Designing a minibinder against phosphinothricin acetyltransferase

The target was bacterial phosphinothricin acetyltransferase: MTPFVLETPRLIIRPFAPDDLPAIHRILDLTLGDGSKITNEAALNERRSWLEWSRLSAEWLPKMFQPPYGDRAVVLKHTSQVIGAVGLVPCFDVFEQIPGLSRGGSPSGYRVAELGLFWAIDPEQQRQGYATEAAQALIDFAFQHLRVKRLIATTEYDNLASIGVMRKLGMRLEQNPFSEPSWLQVVGILEHP

The starting binder was: MRRRDFSTDPEELLEVKKEIIEDYRRLGPDDPDVQEALRDFGRHIRRLLLTSSDFRRKFYRPF

In silico complex, binder last:
Amino acid sequence: MTPFVLETPRLIIRPFAPDDLPAIHRILDLTLGDGSKITNEAALNERRSWLEWSRLSAEWLPKMFQPPYGDRAVVLKHTSQVIGAVGLVPCFDVFEQIPGLSRGGSPSGYRVAELGLFWAIDPEQQRQGYATEAAQALIDFAFQHLRVKRLIATTEYDNLASIGVMRKLGMRLEQNPFSEPSWLQVVGILEHP
Amino acid sequence: MRRRDFSTDPEELLEVKKEIIEDYRRLGPDDPDVQEALRDFGRHIRRLLLTSSDFRRKFYRPF
């Protein structure tokens, strides 16, 4: 299987290339990444390793019998600029704290695997619908071609932009009734129709 | 390459992945040592995806 490339009316969603490093470092580490406060040089080095892993994985995951995890570059067609990333994320944690993800609907302490959906768009390009457009394309691919049964996304209680995208994607939103772990706050759930 | 010796360190795993890819290109997809390395590395990575939050954070959490 070749690495997937998706096309929308305004976007190309493709594997990362080495030359994408400056743009994706700026977007993810410098503009959006206030929670990863390490030196700019250290952040760039970590992003370089991440980019190389992502790039190789896009081609080699099928040959190594791996699920198609990882991020893709979101490229704006009319400028050819990388404006963000979208991808499928491996998640393994206490997701049964969320009633909609628990068998029987009662919260539990079990750790389970879920398939996550990630999106990030350069703040300078936001409010144009690009996050929703990119995420919807990946959702359609995941349901139709990868035959996944559901996707989740997570965000903080105060991340109104991400919550808005979750709603536009048609996700069912639930709040974690527990305070721990502190990162697991809002969960969007999208099941295959 | 010895499958039992795969590191859990993400930077070393990146280098091992590159080595396996280089061997695949040089020796071909039908080489039995290449095929064993692909299966063993893949098994190791699948285990880490479940057991190592550091591995997931390094390569699958963009920020």

All structures and outcomes here were computed, and none was tested by experiment.

Applied to the starting binder, the first parent, F41L was predicted to be highly detrimental to binding. In helix 2, F41 had rested against target W53 and M64, whereas leucine reached only M64. Binder R46 also lost its hydrogen bond to the backbone of target F65. Some contacts formed elsewhere, but in this background they apparently did not make up for the missing ring.

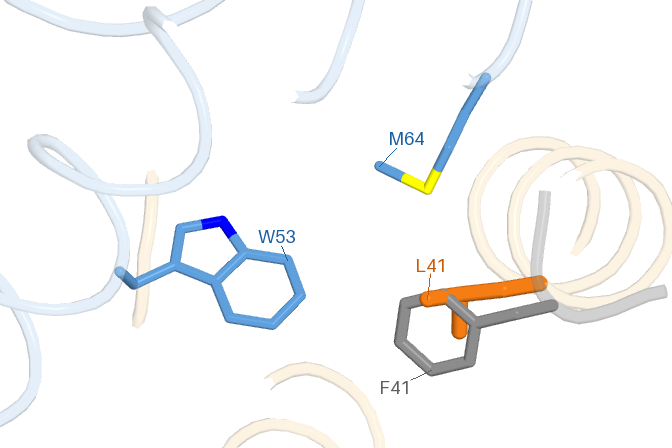
F41L with target W53 and M64, showing the old side chain in gray, the new one in orange and target residues in blue. Only one of the repeated predictions is pictured each time, with dashes for its possible hydrogen bonds; the text counts only contacts that most of the models share.

The modelled grip of the L38M mutant neither tightened nor loosened. This helix 2 position kept its contact with target M64 and added K63, while binder G42 lost its backbone hydrogen bond to target Q66. Either hydrophobic side chain seemed to serve, and the parent stayed.

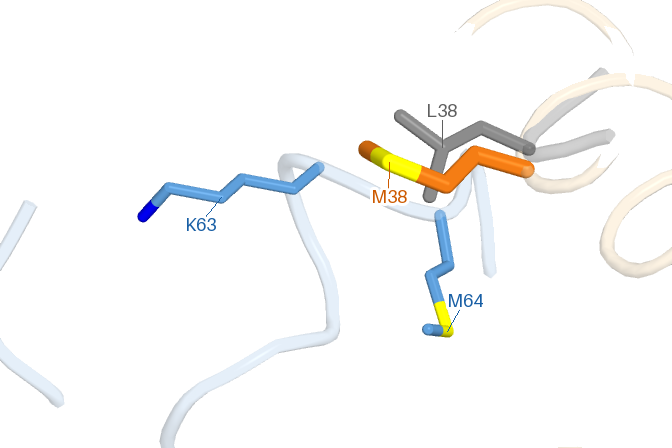
L38M with target K63 and M64.

For K17L, the predicted outcome was a gain of affinity. The helix 1 lysine had touched target W53, L56 and M64 and hydrogen-bonded to S57. Leucine kept only W53 and L56, but it probably suited these nonpolar neighbours better, since burying a charge is costly. Binder K18 also gained a salt bridge to target E52. This mutant became the parent.

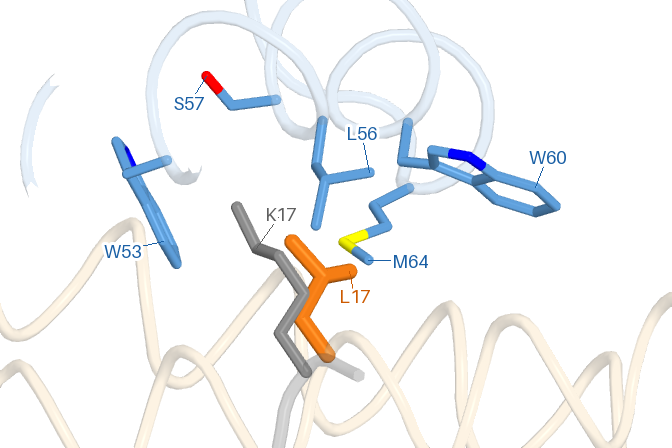
K17L with target W53, L56, S57, W60 and M64.

Applied to the new parent, I21Y/K58Y/F59W was predicted to harm binding. In helix 1, Y21 met target L56 and W60, as isoleucine had. In helix 3, position 58 stayed at the fringe of the interface, while W59 kept the contacts with target W50 and W53 and added S49. Binder K18, Y24 and L38 each lost some packing, so the bulkier rings may have disturbed the fit, though no single swap could be blamed. The mutant was dropped.

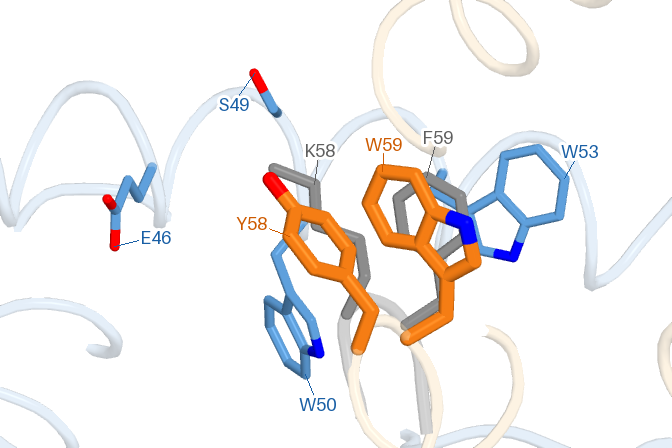
F59W and K58Y with target E46, S49, W50 and W53.

The computed grip of Q35S/K58R was about that of the parent. Position 35 in helix 2 had no lasting contact before or after. Arginine at 58 lay against target E46, which lysine had only grazed, but binder F59 lost its backbone hydrogen bond to target W50. These changes may have offset each other, and neither swap was kept.

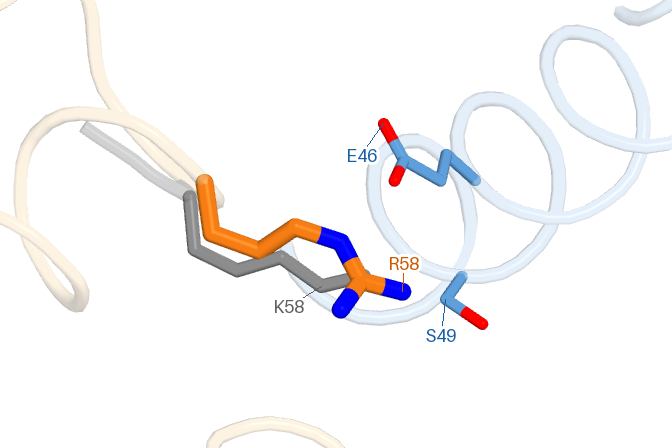
K58R with target E46 and S49.

For F55N/F63N, the prediction was a large loss of affinity. F55 in helix 3 had leaned on target W53, and asparagine made no stable contact there. At the binder's tail, F63 had only brushed target T154 and W183, while N63 touched target F118 and hydrogen-bonded to the backbone of L117 and W119. Binder Y60 lost its hydrogen bond to target W53, and binder F59 its packing against target W50. Disruption of this aromatic cluster was a plausible cause, although neither swap was tested alone. Both were discarded.

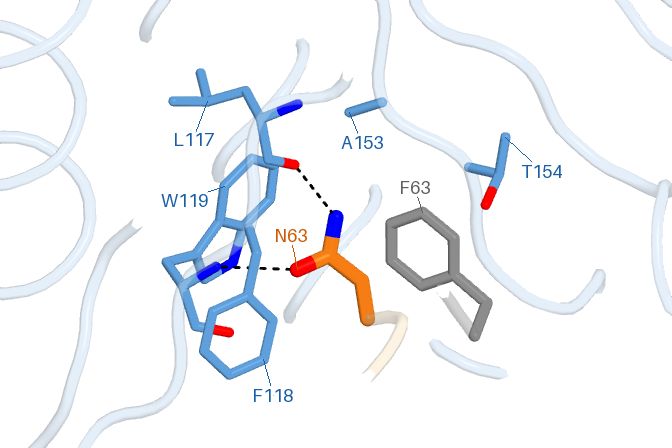
F63N with target L117, F118, W119, A153 and T154, the old binder overlaid on the new pose.

With L14G, the modelled grip loosened. The helix 1 leucine had covered target E52 and W53, whereas glycine made only glancing contact with W53 and L56. Glycine has no side chain to bury and tends to destabilize helices, and either could have mattered. The parent kept L14.

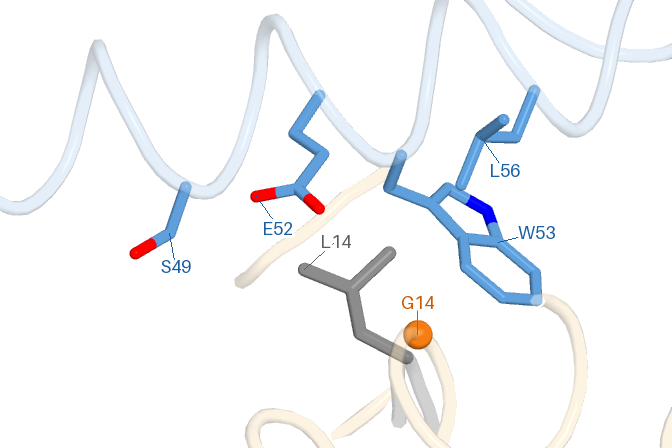
L14G with target S49, E52, W53 and L56.

Applied together, E11R/K58R/F59Y were predicted to be neutral for binding. Position 11 in helix 1 traded a hydrogen bond to target S49 for a salt bridge to target E46, with which R58 also paired. Y59 still lay against target W50 and W53 but lacked the backbone hydrogen bond to W50. Salt bridges often add little where water competes for the charges, as may have happened here. The parent was unchanged.

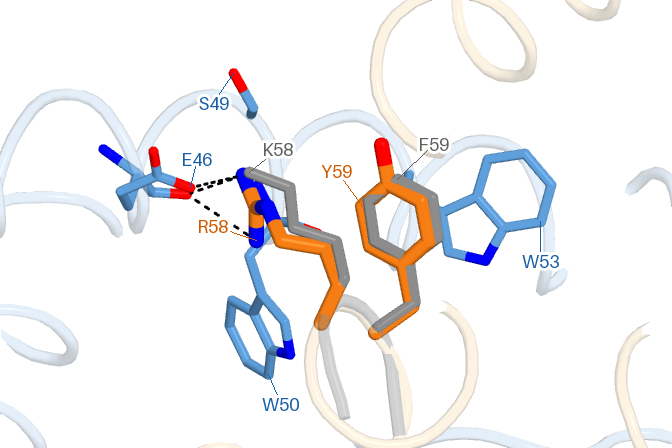
F59Y and K58R with target E46, S49, W50 and W53.

For L14Y/G42L/F55A, the predicted outcome was a steep fall in affinity. In the parent, L14 had contacted target E52 and W53, F55 had also met W53, and G42 in helix 2 had made a backbone hydrogen bond to target Q66. The mutant could not be placed reliably on the target, so there were no new contacts to interpret. Crowding at 14 or 42 and the loss of the ring at 55 were all possible causes. The mutant was set aside.

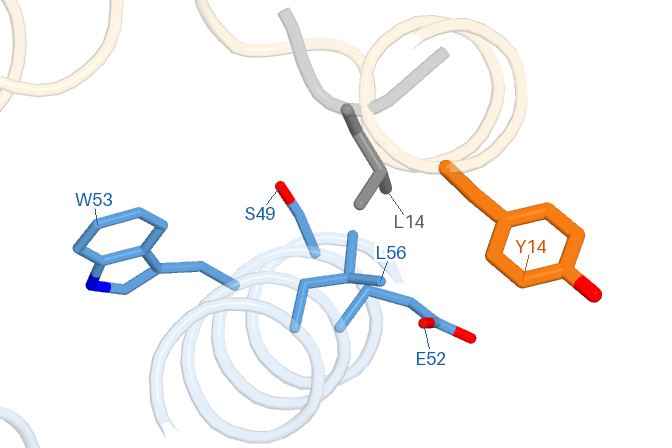
L14Y with target S49, E52, W53 and L56.

Applied to the same parent, F41L/D54K was predicted to benefit binding. L41 again gave up target W53 and kept M64, and binder I45 gained contacts with target L61 and M64. Position 54 in helix 3 had no persistent contact as either residue. F41L alone had fared very badly in the starting binder, so the difference presumably lay in K17L, D54K or both, though the contacts did not show how. A swap's effect can depend on the rest of the sequence. This mutant became the parent.

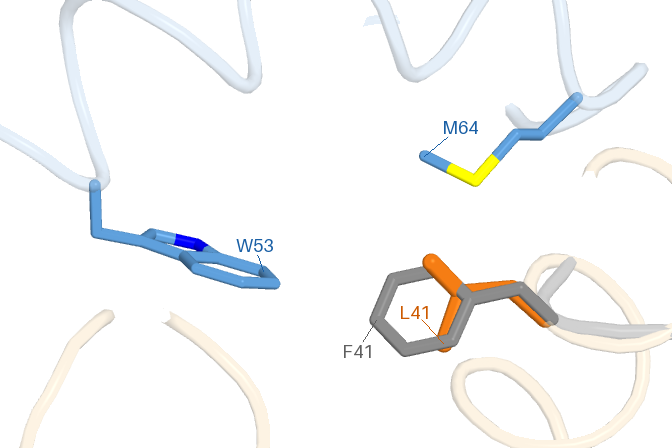
F41L with target W53 and M64.

The predicted grip of the L13V/L27Y/E36L mutant tightened. In helix 1, V13 settled against target W53, where leucine had made no lasting contact. Positions 27 in helix 1 and 36 in helix 2 stayed off the interface. Added nonpolar contact with the tryptophan was the most visible explanation, but indirect effects of the other swaps could not be excluded. All three were carried forward.

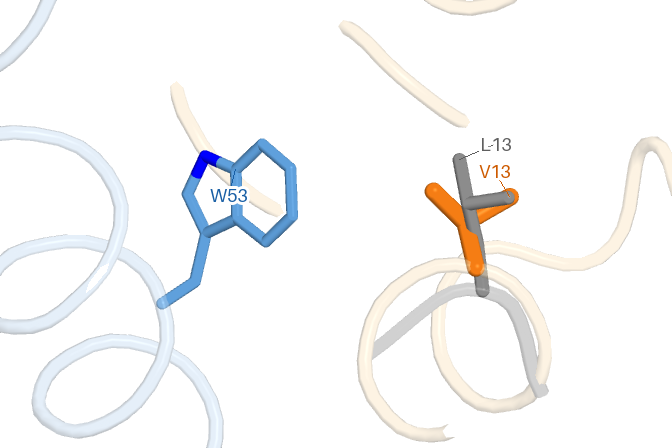
L13V with target W53.

For K18R/R39P/L41E, a loss of affinity was predicted. In helix 1, R18 kept the salt bridge to target E52 but lost lysine's packing against E52 and L56. In helix 2, P39 still touched target F65 and E41 still touched target M64. However, proline can distort a helix, and glutamate put a charge against a nonpolar side chain, so any of the three could have contributed. None was kept.

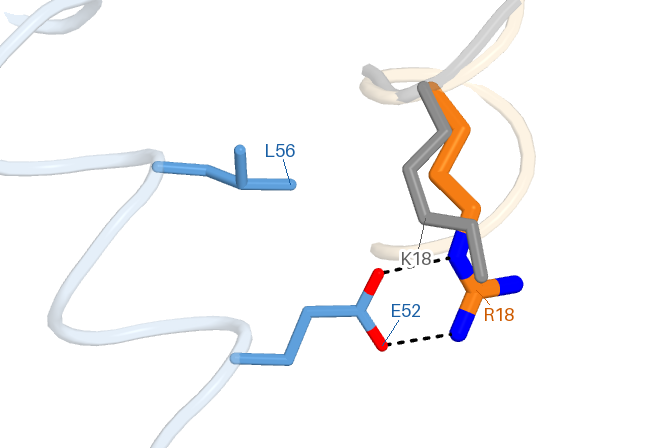
K18R with target E52 and L56.

I45V/R46A, both in helix 2, was predicted to be neutral for binding. The shorter V45 retained target W53 but no longer reached L61 or M64, and A46 skimmed target Q66 as arginine had. Neither the extra reach of isoleucine nor the charge of arginine appeared essential. The parent stayed.

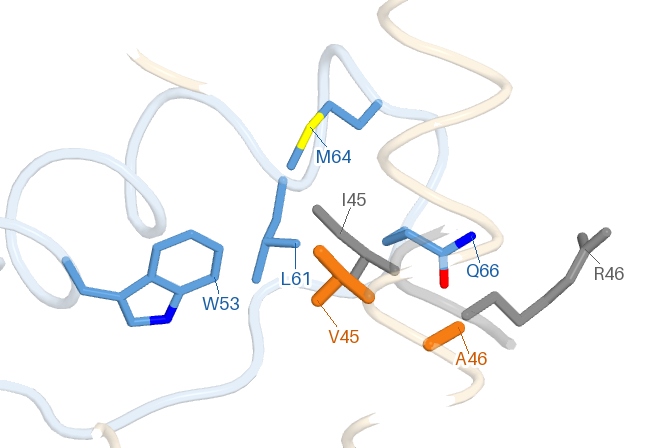
I45V and R46A with target W53, L61, M64 and Q66.

The modelled grip of L14K/R46L/K58Q was neither tighter nor looser than the parent's. K14 preserved the packing against target E52 and W53, adding a salt bridge to E52 and a hydrogen bond to S49. L46 reached target P90, while Q58 lost the salt bridge that K58 made to target E46 in this parent. The contrast with L14G suggested that lysine's long hydrocarbon stem could stand in for leucine, though the other swaps blurred the comparison. The mutant was not adopted.

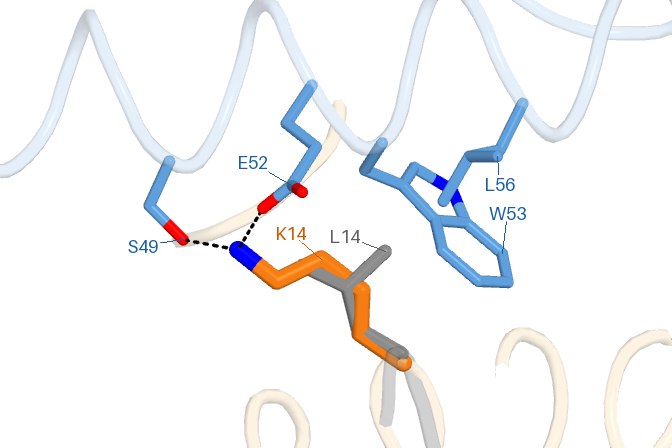
L14K with target S49, E52, W53 and L56.

For R25H, the predicted outcome was essentially no change in affinity. The helix 1 arginine had no regular contact with the target, and histidine only grazed target W60, as might be expected of a peripheral position. The parent was retained.

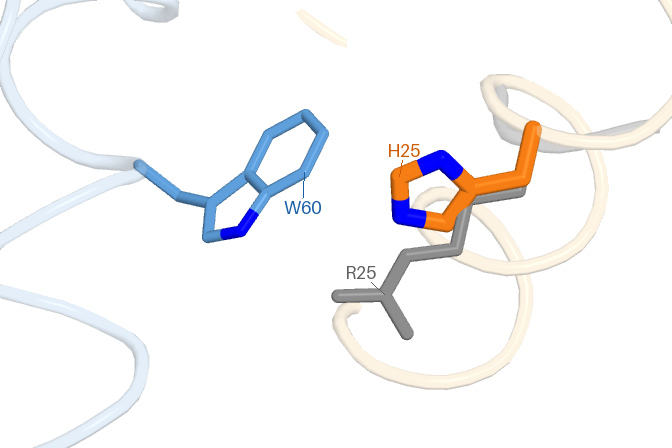
R25H with target W60.

The best design overall carried L13V/K17L/L27Y/E36L/F41L/D54K and was predicted to bind far better than the starting binder, with a confidently modelled interface.

Its sequence was: MRRRDFSTDPEEVLEVLKEIIEDYRRYGPDDPDVQLALRDLGRHIRRLLLTSSKFRRKFYRPF

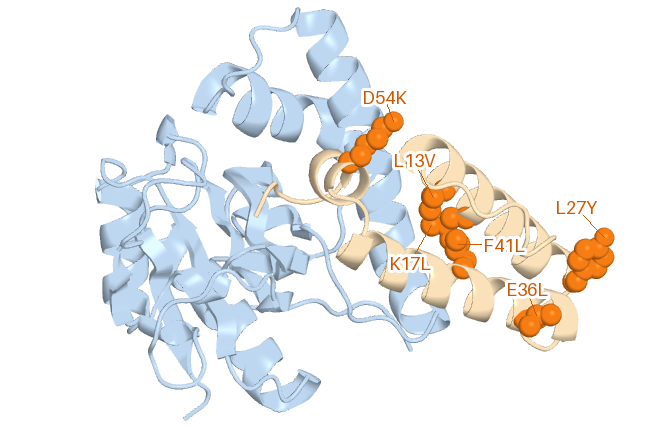
The final complex, with the target in pale blue, the binder in pale orange and side chains that differ from the start as orange spheres.

The predictions favored a binder that surrounded target W53 with nonpolar side chains: aliphatic ones at binder positions 13, 14, 17 and 45, and aromatic ones at 55, 59 and 60. Binder I21, Y24, L38 and L41 extended this surface over target L56, W60 and M64, while binder L49 and L50 covered target Y69, P90 and F92. Leucine was preferred to lysine at 17, and the choice between leucine and phenylalanine at 41 depended on the background. The best design also kept polar links from binder E11, K18 and K58 to target S49, E52 and E46, respectively, and from the backbone of binder G42 to target Q66, but mutants with further salt bridges at 11 or 14 showed no predicted gain.

The predictions argued against glycine at 14. Less certainly, since these swaps came in groups, they also argued against removing the ring at 55, adding bulk at 21 or 42, and placing proline at 39 or a charge at 41.